Client: My starting design is a 93-residue minibinder against a MoaD/ThiS family protein from a Euryarchaeota archaeon. How does it sit?

The target sequence: MRLRRRRRSHRPSRPWTHTSQGGPMVRIVVASPIAVATRGEREFEVDFQGTLRDLFDVVTTKYGSQFQQRILEADGALRRFVNVYVNGEDARFLAGLDTPIARDATVDLLPAISGG

The starting binder: QDDDDDEALTIKDLERVFENFEDWVDEHAGDSRRARRLKRRFRRDMRKIRDRFKQTARDRRLTRRQRNQRLSQLEDQLFDLLWYYYLRFQRLR

Modelled complex:
């Protein structure tokens, strides 16, 4: 366990512990409206290494192009009312779609708060 | 044909989507008068989409391509509607 508490900002719901399953897997958690694009699965894991962009390609292959269409704009940018968090940090303040994803990362997809 | 359309949600997938969203609503919306009214509207709208989905999925007069296209349009409507209600329920706090 590398670090238990960090700061006052948003955190993942659970810190990483030695009780993690098997080898490293990227865990994806989606808010309920987004689960339309993942066959109703709110949480799933993929064996993955690469950027957030590459991760979305893998997820799109798993669930179909409608996942990409609902999460990305036609030009490849994130839809403005989707927030993506990598290990609790907003990817917009990282490298966006070019953000490297660690093998044991958690990626959260949430609607943005602003109205649309 | 194989690259034209993604496969539409099954009825089982659809019910999972509804169940997950209803659970989230129960966790988030509380039980105020406004929350109960919004839940009633939400459930009415979801029932309409569920009924249309089932009718379309069972319609033997449609070709497979026609069925998948119409179900995909219903999935788009479902996505937009769930997004609308998600934001509405979040604002109730």
């Amino acid at each position: 366990m590398r670090l238990r508490r960090r700061r006052r900002s948003h955190r993942p719901s659970r810190p990483w512990t030695h009780t993690s399953q098997g080898g490293p897997m990227v865990r994806i958690v989606v808010a309920s409206p987004i689960a339309v694009a993942t066959r109703g699965e709110r949480e799933f894991e993929v064996d993955f290494q690469g950027t957030l962009r590459d991760l979305f390609d893998v997820v799109t292959t798993k669930y179909g192009s409608q996942f990409q269409q609902r999460i990305l704009e036609a030009d490849g940018a994130l839809r403005r009312f989707v927030n993506v968090y990598v290990n609790g940090e907003d990817a917009r303040f990282l490298a966006g779609l070019d953000t490297p994803i660690a093998r044991d990362a958690t990626v959260d997809l949430l609607p943005a708060i602003s109205g649309g | 044909q194989d690259d034209d359309d993604d496969e539409a949600l099954t009825i089982k997938d659809l019910e999972r989507v509804f169940e997950n969203f209803e659970d989230w609503v129960d966790e988030h919306a509380g039980d105020s008068r406004r929350a109960r009214r919004l839940k009633r509207r939400f459930r009415r709208d979801m029932r309409k989409i569920r009924d249309r989905f089932k009718q379309t999925a069972r319609d033997r007069r449609l070709t497979r391509r026609q069925r998948n296209q119409r179900l995909s349009q219903l999935e788009d409507q479902l996505f937009d509607l769930l997004w609308y209600y998600y934001l509405r329920f979040q604002r109730l706090r």

Consultant: Every structure and outcome here is computed from modelled interfaces, not measured. The binder's first and third helices do most of the touching. Its F21, F79, L82, W83 and Y86 surround the target's P33, while V17, L78 and F79 cover the target's V36. Toward the edges, binder L9, D13 and R16 meet target R39, and binder D76 forms a salt bridge with target R70. Each step is compared with the template, the best design so far.

Client: What does R16L/V17L/Y86L do?

Consultant: The design is far less likely to bind, by the model, and has no reliable pose. In the template, R16 hydrogen-bonds to the target's R39 backbone, V17 touches V36, and Y86 lies against A31, P33 and P111. Leucine can supply neither that side-chain bond nor a broad ring, though no single swap can be blamed.

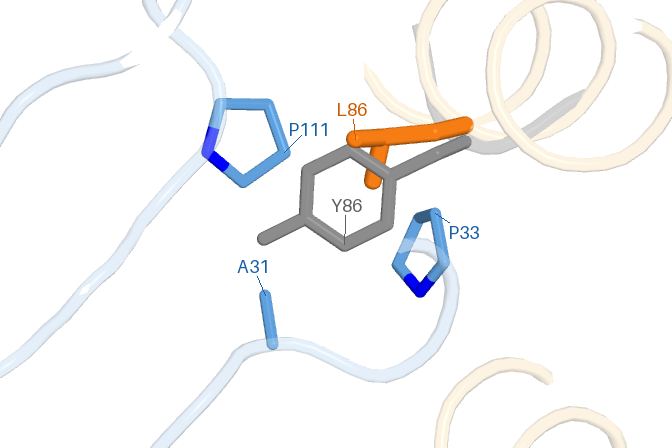
Y86L laid onto the earlier pose near target A31, P33 and P111, with the old side chain gray, the new one orange and target residues blue. Dashes in these pictures mark polar contacts in a single prediction; the description keeps to bonds found in a majority of the models.

Client: And L9R/D13G/L78I/L87M?

Consultant: The modelled interaction gets much weaker, with no convincing placement. Binder L9 and D13 normally flank the target's R39, L78 rests on V36, and L87 grazes I113. Adding a positive charge and removing a negative one beside an arginine may be costly, and glycine tends to loosen helices.

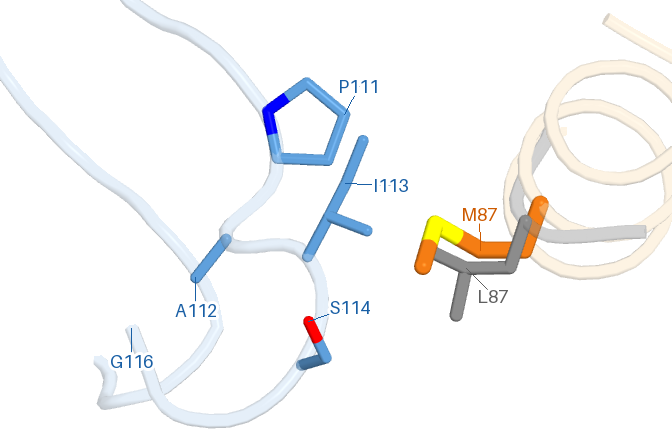
L87M beside target P111, A112 and I113.

Client: What about L9N/S72E/F79L?

Consultant: That is predicted to be very harmful, and the pose is uncertain. The swaps remove a greasy contact with target R39, put a charge near target Q66, and shrink the ring that spans target P33, V36 and R70. Any of these could contribute.

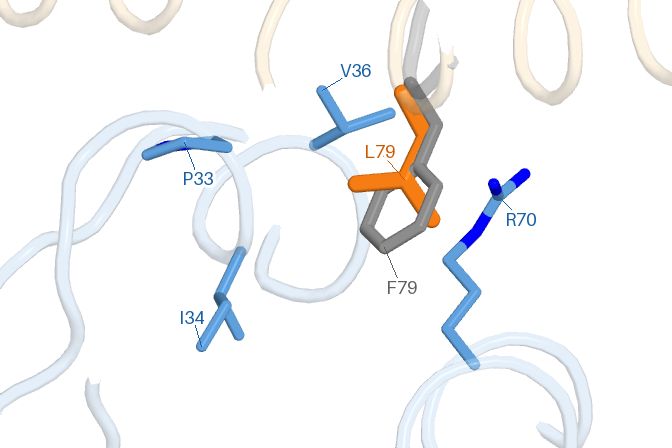
F79L laid onto the earlier pose, with target P33, V36 and R70.

Client: Suppose F79L comes with Q90Y?

Consultant: The modelled interaction gets weaker. Binder L79 still reaches the target's R70 but loses P33 and V36. Y90 settles against target I113, which glutamine only brushed, and binder S72 gains hydrogen bonding to R70. I infer that these gains at the edge cannot replace a ring on the hydrophobic center.

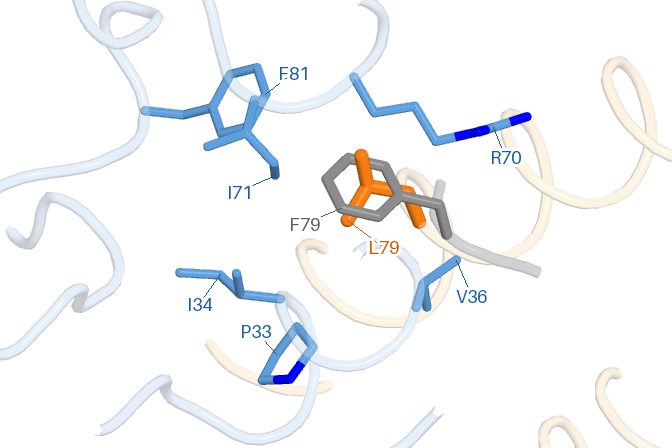
F79L among target P33, V36, R70 and F81.

Client: How does D6S/D13W/V17L/N20Q fare?

Consultant: Binding is much less likely, by the model, which finds no dependable pose. The template's D6 hydrogen-bonds to target S65 and its N20 to the G40 backbone, with D13 on R39 and V17 on V36. Changing the reach of both polar groups while adding a bulky tryptophan may disrupt this whole flank.

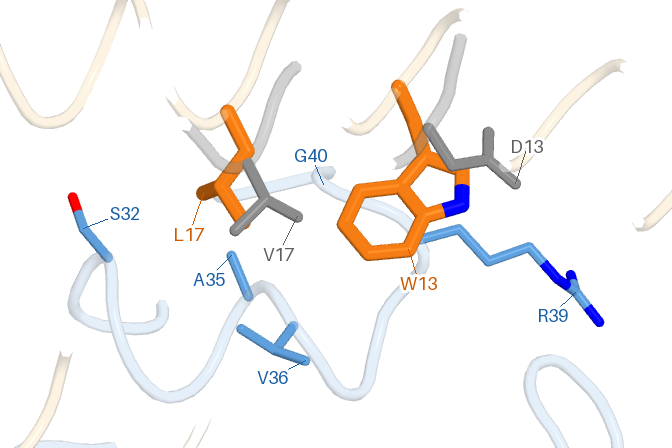
V17L and D13W near target A35, V36, R39 and G40.

Client: And D13E/V17M/E75D?

Consultant: Together they are predicted to be severely harmful, leaving no trustworthy pose. The binder keeps an acid by target R39 and a hydrophobic residue by V36, and E75 only skims the target to begin with. The old contacts don't explain so large a drop.

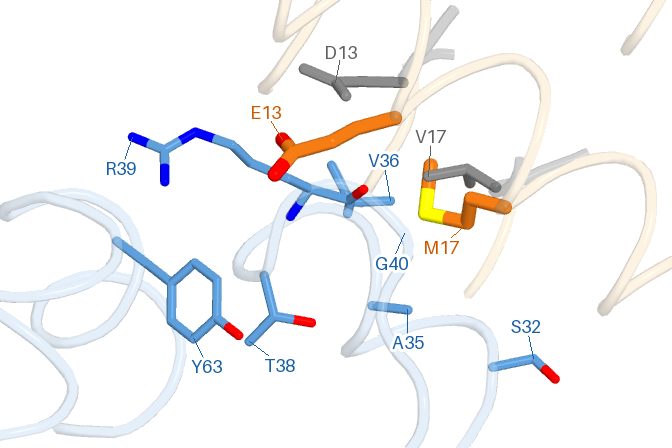
V17M and D13E laid onto the earlier pose near target V36 and R39.

Client: What happens with D13E/D76E/L78Y/F79I?

Consultant: The modelled interaction weakens sharply, and the binder finds no clear placement. Besides lengthening the acids that face target R39 and R70, this reshapes both third-helix residues covering V36. Losing the F79 ring is again a plausible cause, but is not isolated.

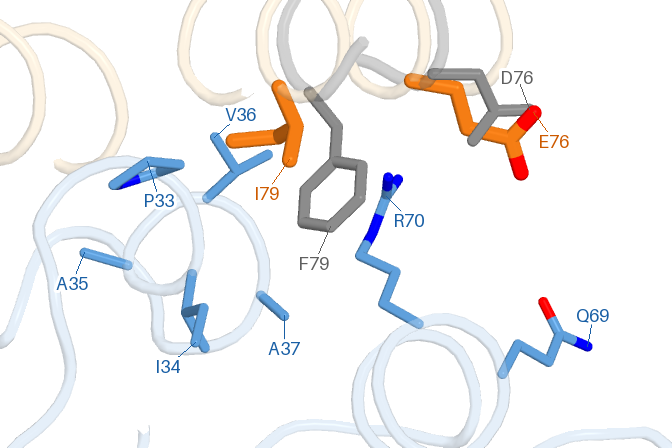
F79I and D76E laid onto the earlier pose near target P33, V36 and R70.

Client: What about V17L/E19S/N20D?

Consultant: This design is more likely to bind, by the model, and becomes the template. Where valine touched only target V36, L17 also reaches A35 and G40. Binder D20 gives up the hydrogen bond to G40 but stays against target R42, where a negative charge may suit. Position 19 makes no lasting contact, and the binder loses packing of R16 on G40 and F21 on P33. Leucine's wider coverage could help, though V17L also appears in two poorly ranked combinations, so its partners matter.

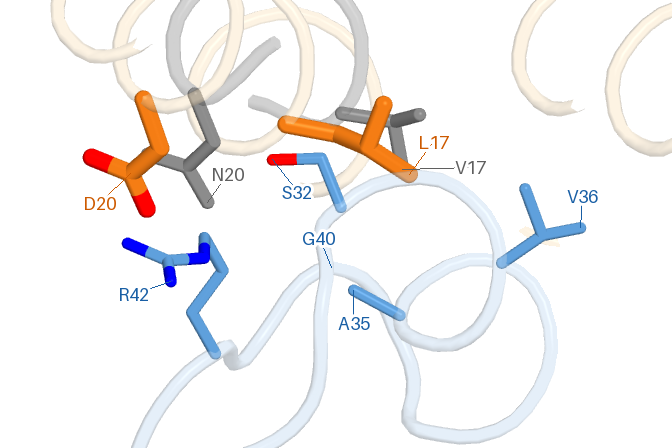
V17L and N20D with target A35, V36, G40 and R42.

Client: And D13E/L87I on that template?

Consultant: The pair is predicted to be helpful, and both swaps carry forward. Binder E13 forms a salt bridge with target R39, where the shorter aspartate only packed, and I87 now rests on target I113. The binder's E7 and A8 gain backbone hydrogen bonds to R39, and F21 returns to P33. Glutamate's extra reach seems useful here, although it did not rescue the earlier combinations containing it.

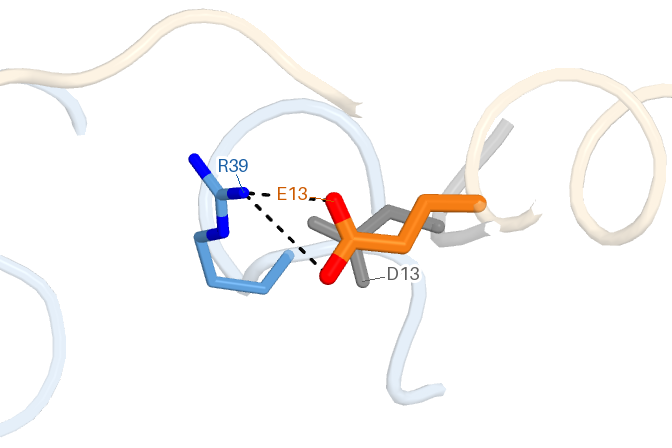
D13E beside target R39.

Client: How about F21L/E75A/D76S?

Consultant: The modelled interaction becomes far weaker. Binder F21 lay on target S32 and P33, whereas leucine just brushes S32. S76 trades the salt bridge with target R70 for a hydrogen bond, and the binder's E7 loses its bond to R39. Position 75 makes only glancing contact either way, so the lost ring and charge are the likelier causes.

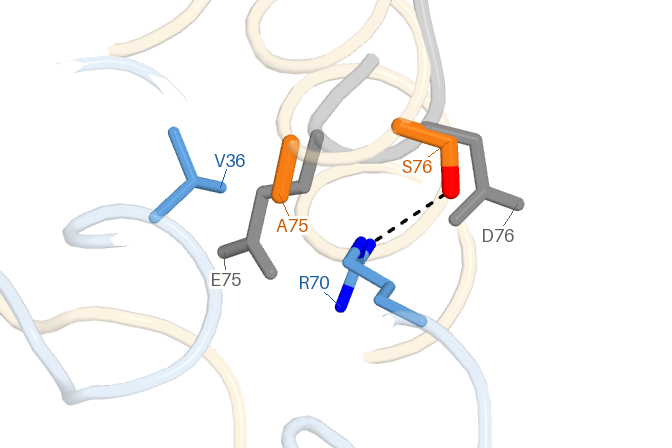
E75A and D76S with target V36 and R70.

Client: What does F21I/L78F give?

Consultant: A design much less likely to bind, by the model, without a credible pose. Isoleucine removes the flat ring from target S32 and P33, while phenylalanine may crowd V36, where leucine fitted. Their effects can't be separated.

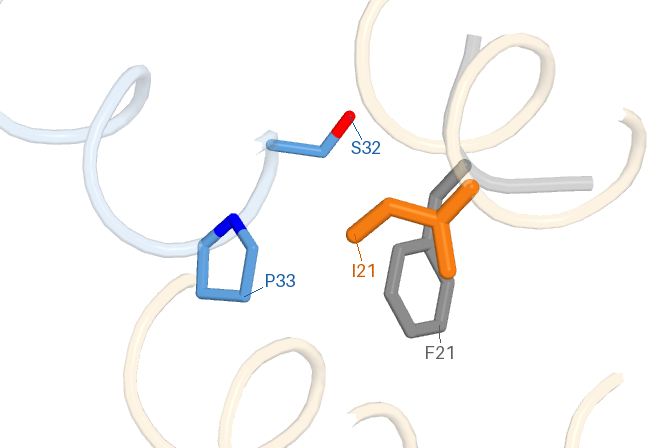
F21I laid onto the earlier pose by target S32 and P33.

Client: And E7N/L9I/Y86F?

Consultant: These are predicted to be strongly harmful. Binder N7 loses the backbone hydrogen bond to target R39, and I9 scarcely touches that arginine, on which leucine packed. F86 keeps target A31, P33 and P111 but loses I113. The damage may come from a shifted loop, the missing tyrosine hydroxyl, or both.

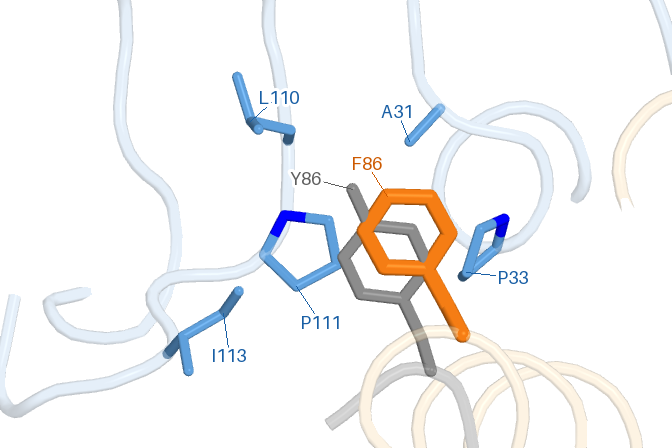
Y86F with target A31, P33, P111 and I113.

Client: What about A8P/L14V/E75A/W83M?

Consultant: The modelled interaction gets stronger, making this the template. Binder M83 keeps target P33, F81 and P111 while giving up tryptophan's contacts with I34 and V82. P8 retains the backbone bond to target R39 and may stiffen the loop, although L9 slips off that arginine. V14 has no stable contact, and A75 remains marginal. Elsewhere, binder F21 gains a backbone hydrogen bond to target S32, and R91 bonds to the I113 backbone. A slimmer residue at 83 might let the helices settle better, but the credit belongs to the group.

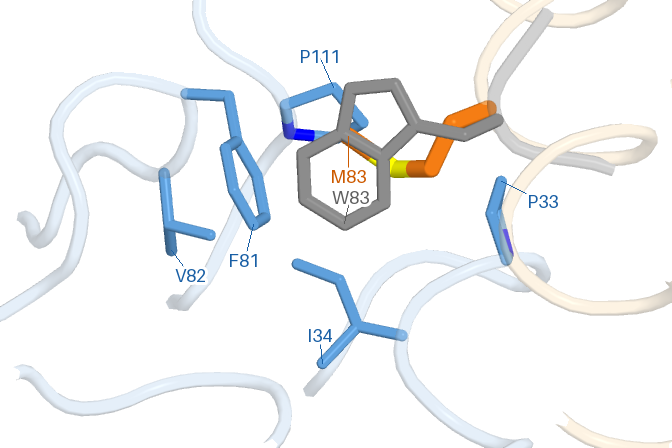
W83M with target P33, I34, F81, V82 and P111.

Client: And D3N/T63S?

Consultant: They are predicted to be harmless but no real help, so the template stays. Both are in binder loops that had no consistent target contact at these positions. N3 picks up a hydrogen bond to target S65, while binder R91 loses its bond to I113, perhaps an even trade.

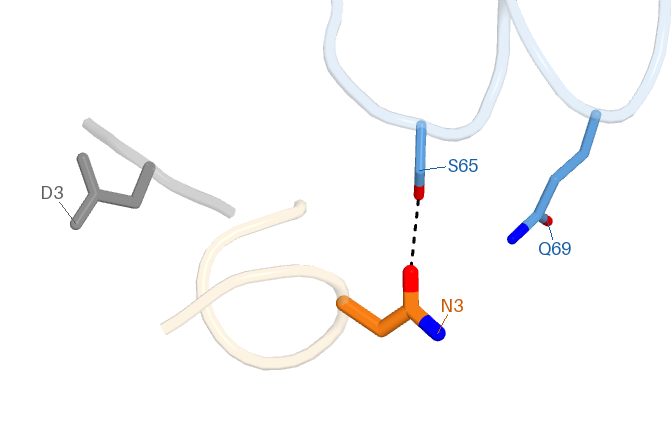
D3N near target S65 and Q69, with the old binder laid onto the new pose.

Client: How does W24F/L82Q/Q90M do?

Consultant: It is about as likely to bind, by the model, and is not kept. Binder Q82 still lies on target P33 and M90 on I113, so these sites seem to tolerate polar or nonpolar chains. F24 grazes target S32 and L9 regains R39, while binder F21 loses S32 and R91 loses its bond to I113.

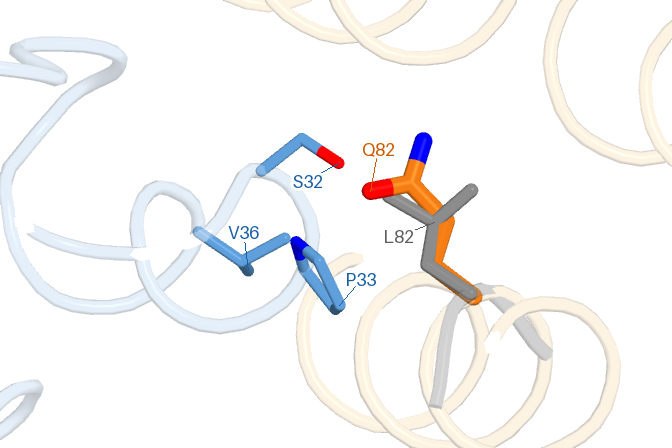
L82Q with target S32, P33 and V36.

Client: What about D3N/F42A/L81V?

Consultant: The modelled interaction hardly changes, and the template stands. None of these binder positions holds the target before or after, so N3's bond to target S65 does not recur. Binder R91 again lets go of I113, suggesting that this bond is dispensable.

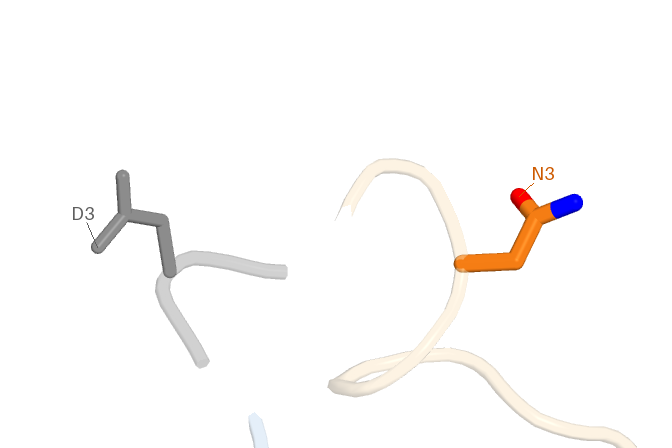
D3N with the old binder laid onto the new pose, and no target residue close enough to draw.

Client: And D4N/L17A/F21M?

Consultant: That is predicted to be harmful. Binder A17 only skims target V36, where leucine covered A35, V36 and G40. M21 keeps target P33 but loses its packing and backbone bond at S32, and N4 loses a faint touch on S65. The reduced coverage by the first helix probably explains the decline.

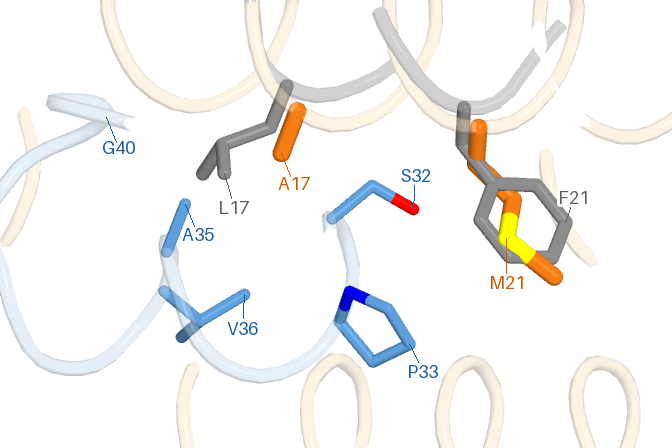
L17A and F21M with target S32, P33, A35, V36 and G40.

Client: Which design comes out best overall?

Consultant: The current template, carrying A8P/D13E/L14V/V17L/E19S/N20D/E75A/W83M/L87I. By the model, it is far more likely to bind than the start, and its interface is confidently predicted.

Its sequence: QDDDDDEPLTIKEVERLFSDFEDWVDEHAGDSRRARRLKRRFRRDMRKIRDRFKQTARDRRLTRRQRNQRLSQLADQLFDLLMYYYIRFQRLR

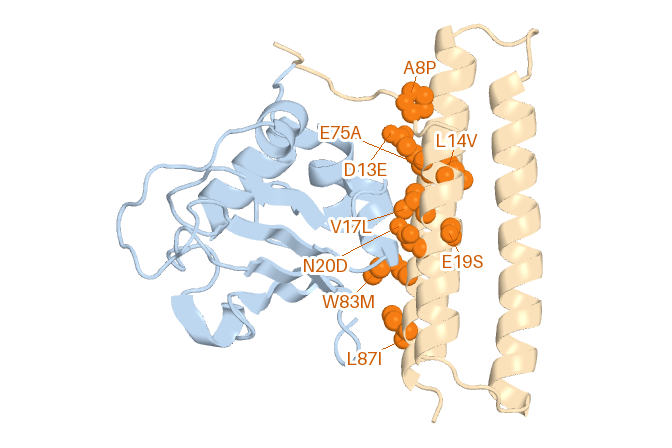
The final complex, with the target pale blue, the binder pale orange and side chains that differ from the start as orange spheres.

Client: So what does this target want from a binder?

Consultant: The predictions favor hydrophobic cover over the target's P33 and V36, extending to F81, P111 and I113. On the binder, that means phenylalanine at 21 and 79, tyrosine at 86, and leucine at 17 and 78, while methionine serves at 83. Around that patch they favor acids facing the target's arginines, E13 for R39 and D76 for R70, plus a loop whose backbone at 7 and 8 can hydrogen-bond to R39. Binder positions 82 and 90 appear more forgiving.

Avoid replacing the rings at 21 and 79, shrinking 17 to alanine, or removing those acids. Be wary too of changing L9, L78 or Y86, since every design that does so ranks far lower. Because the swaps come in groups, these are preferences inferred from combinations rather than proven effects of single residues.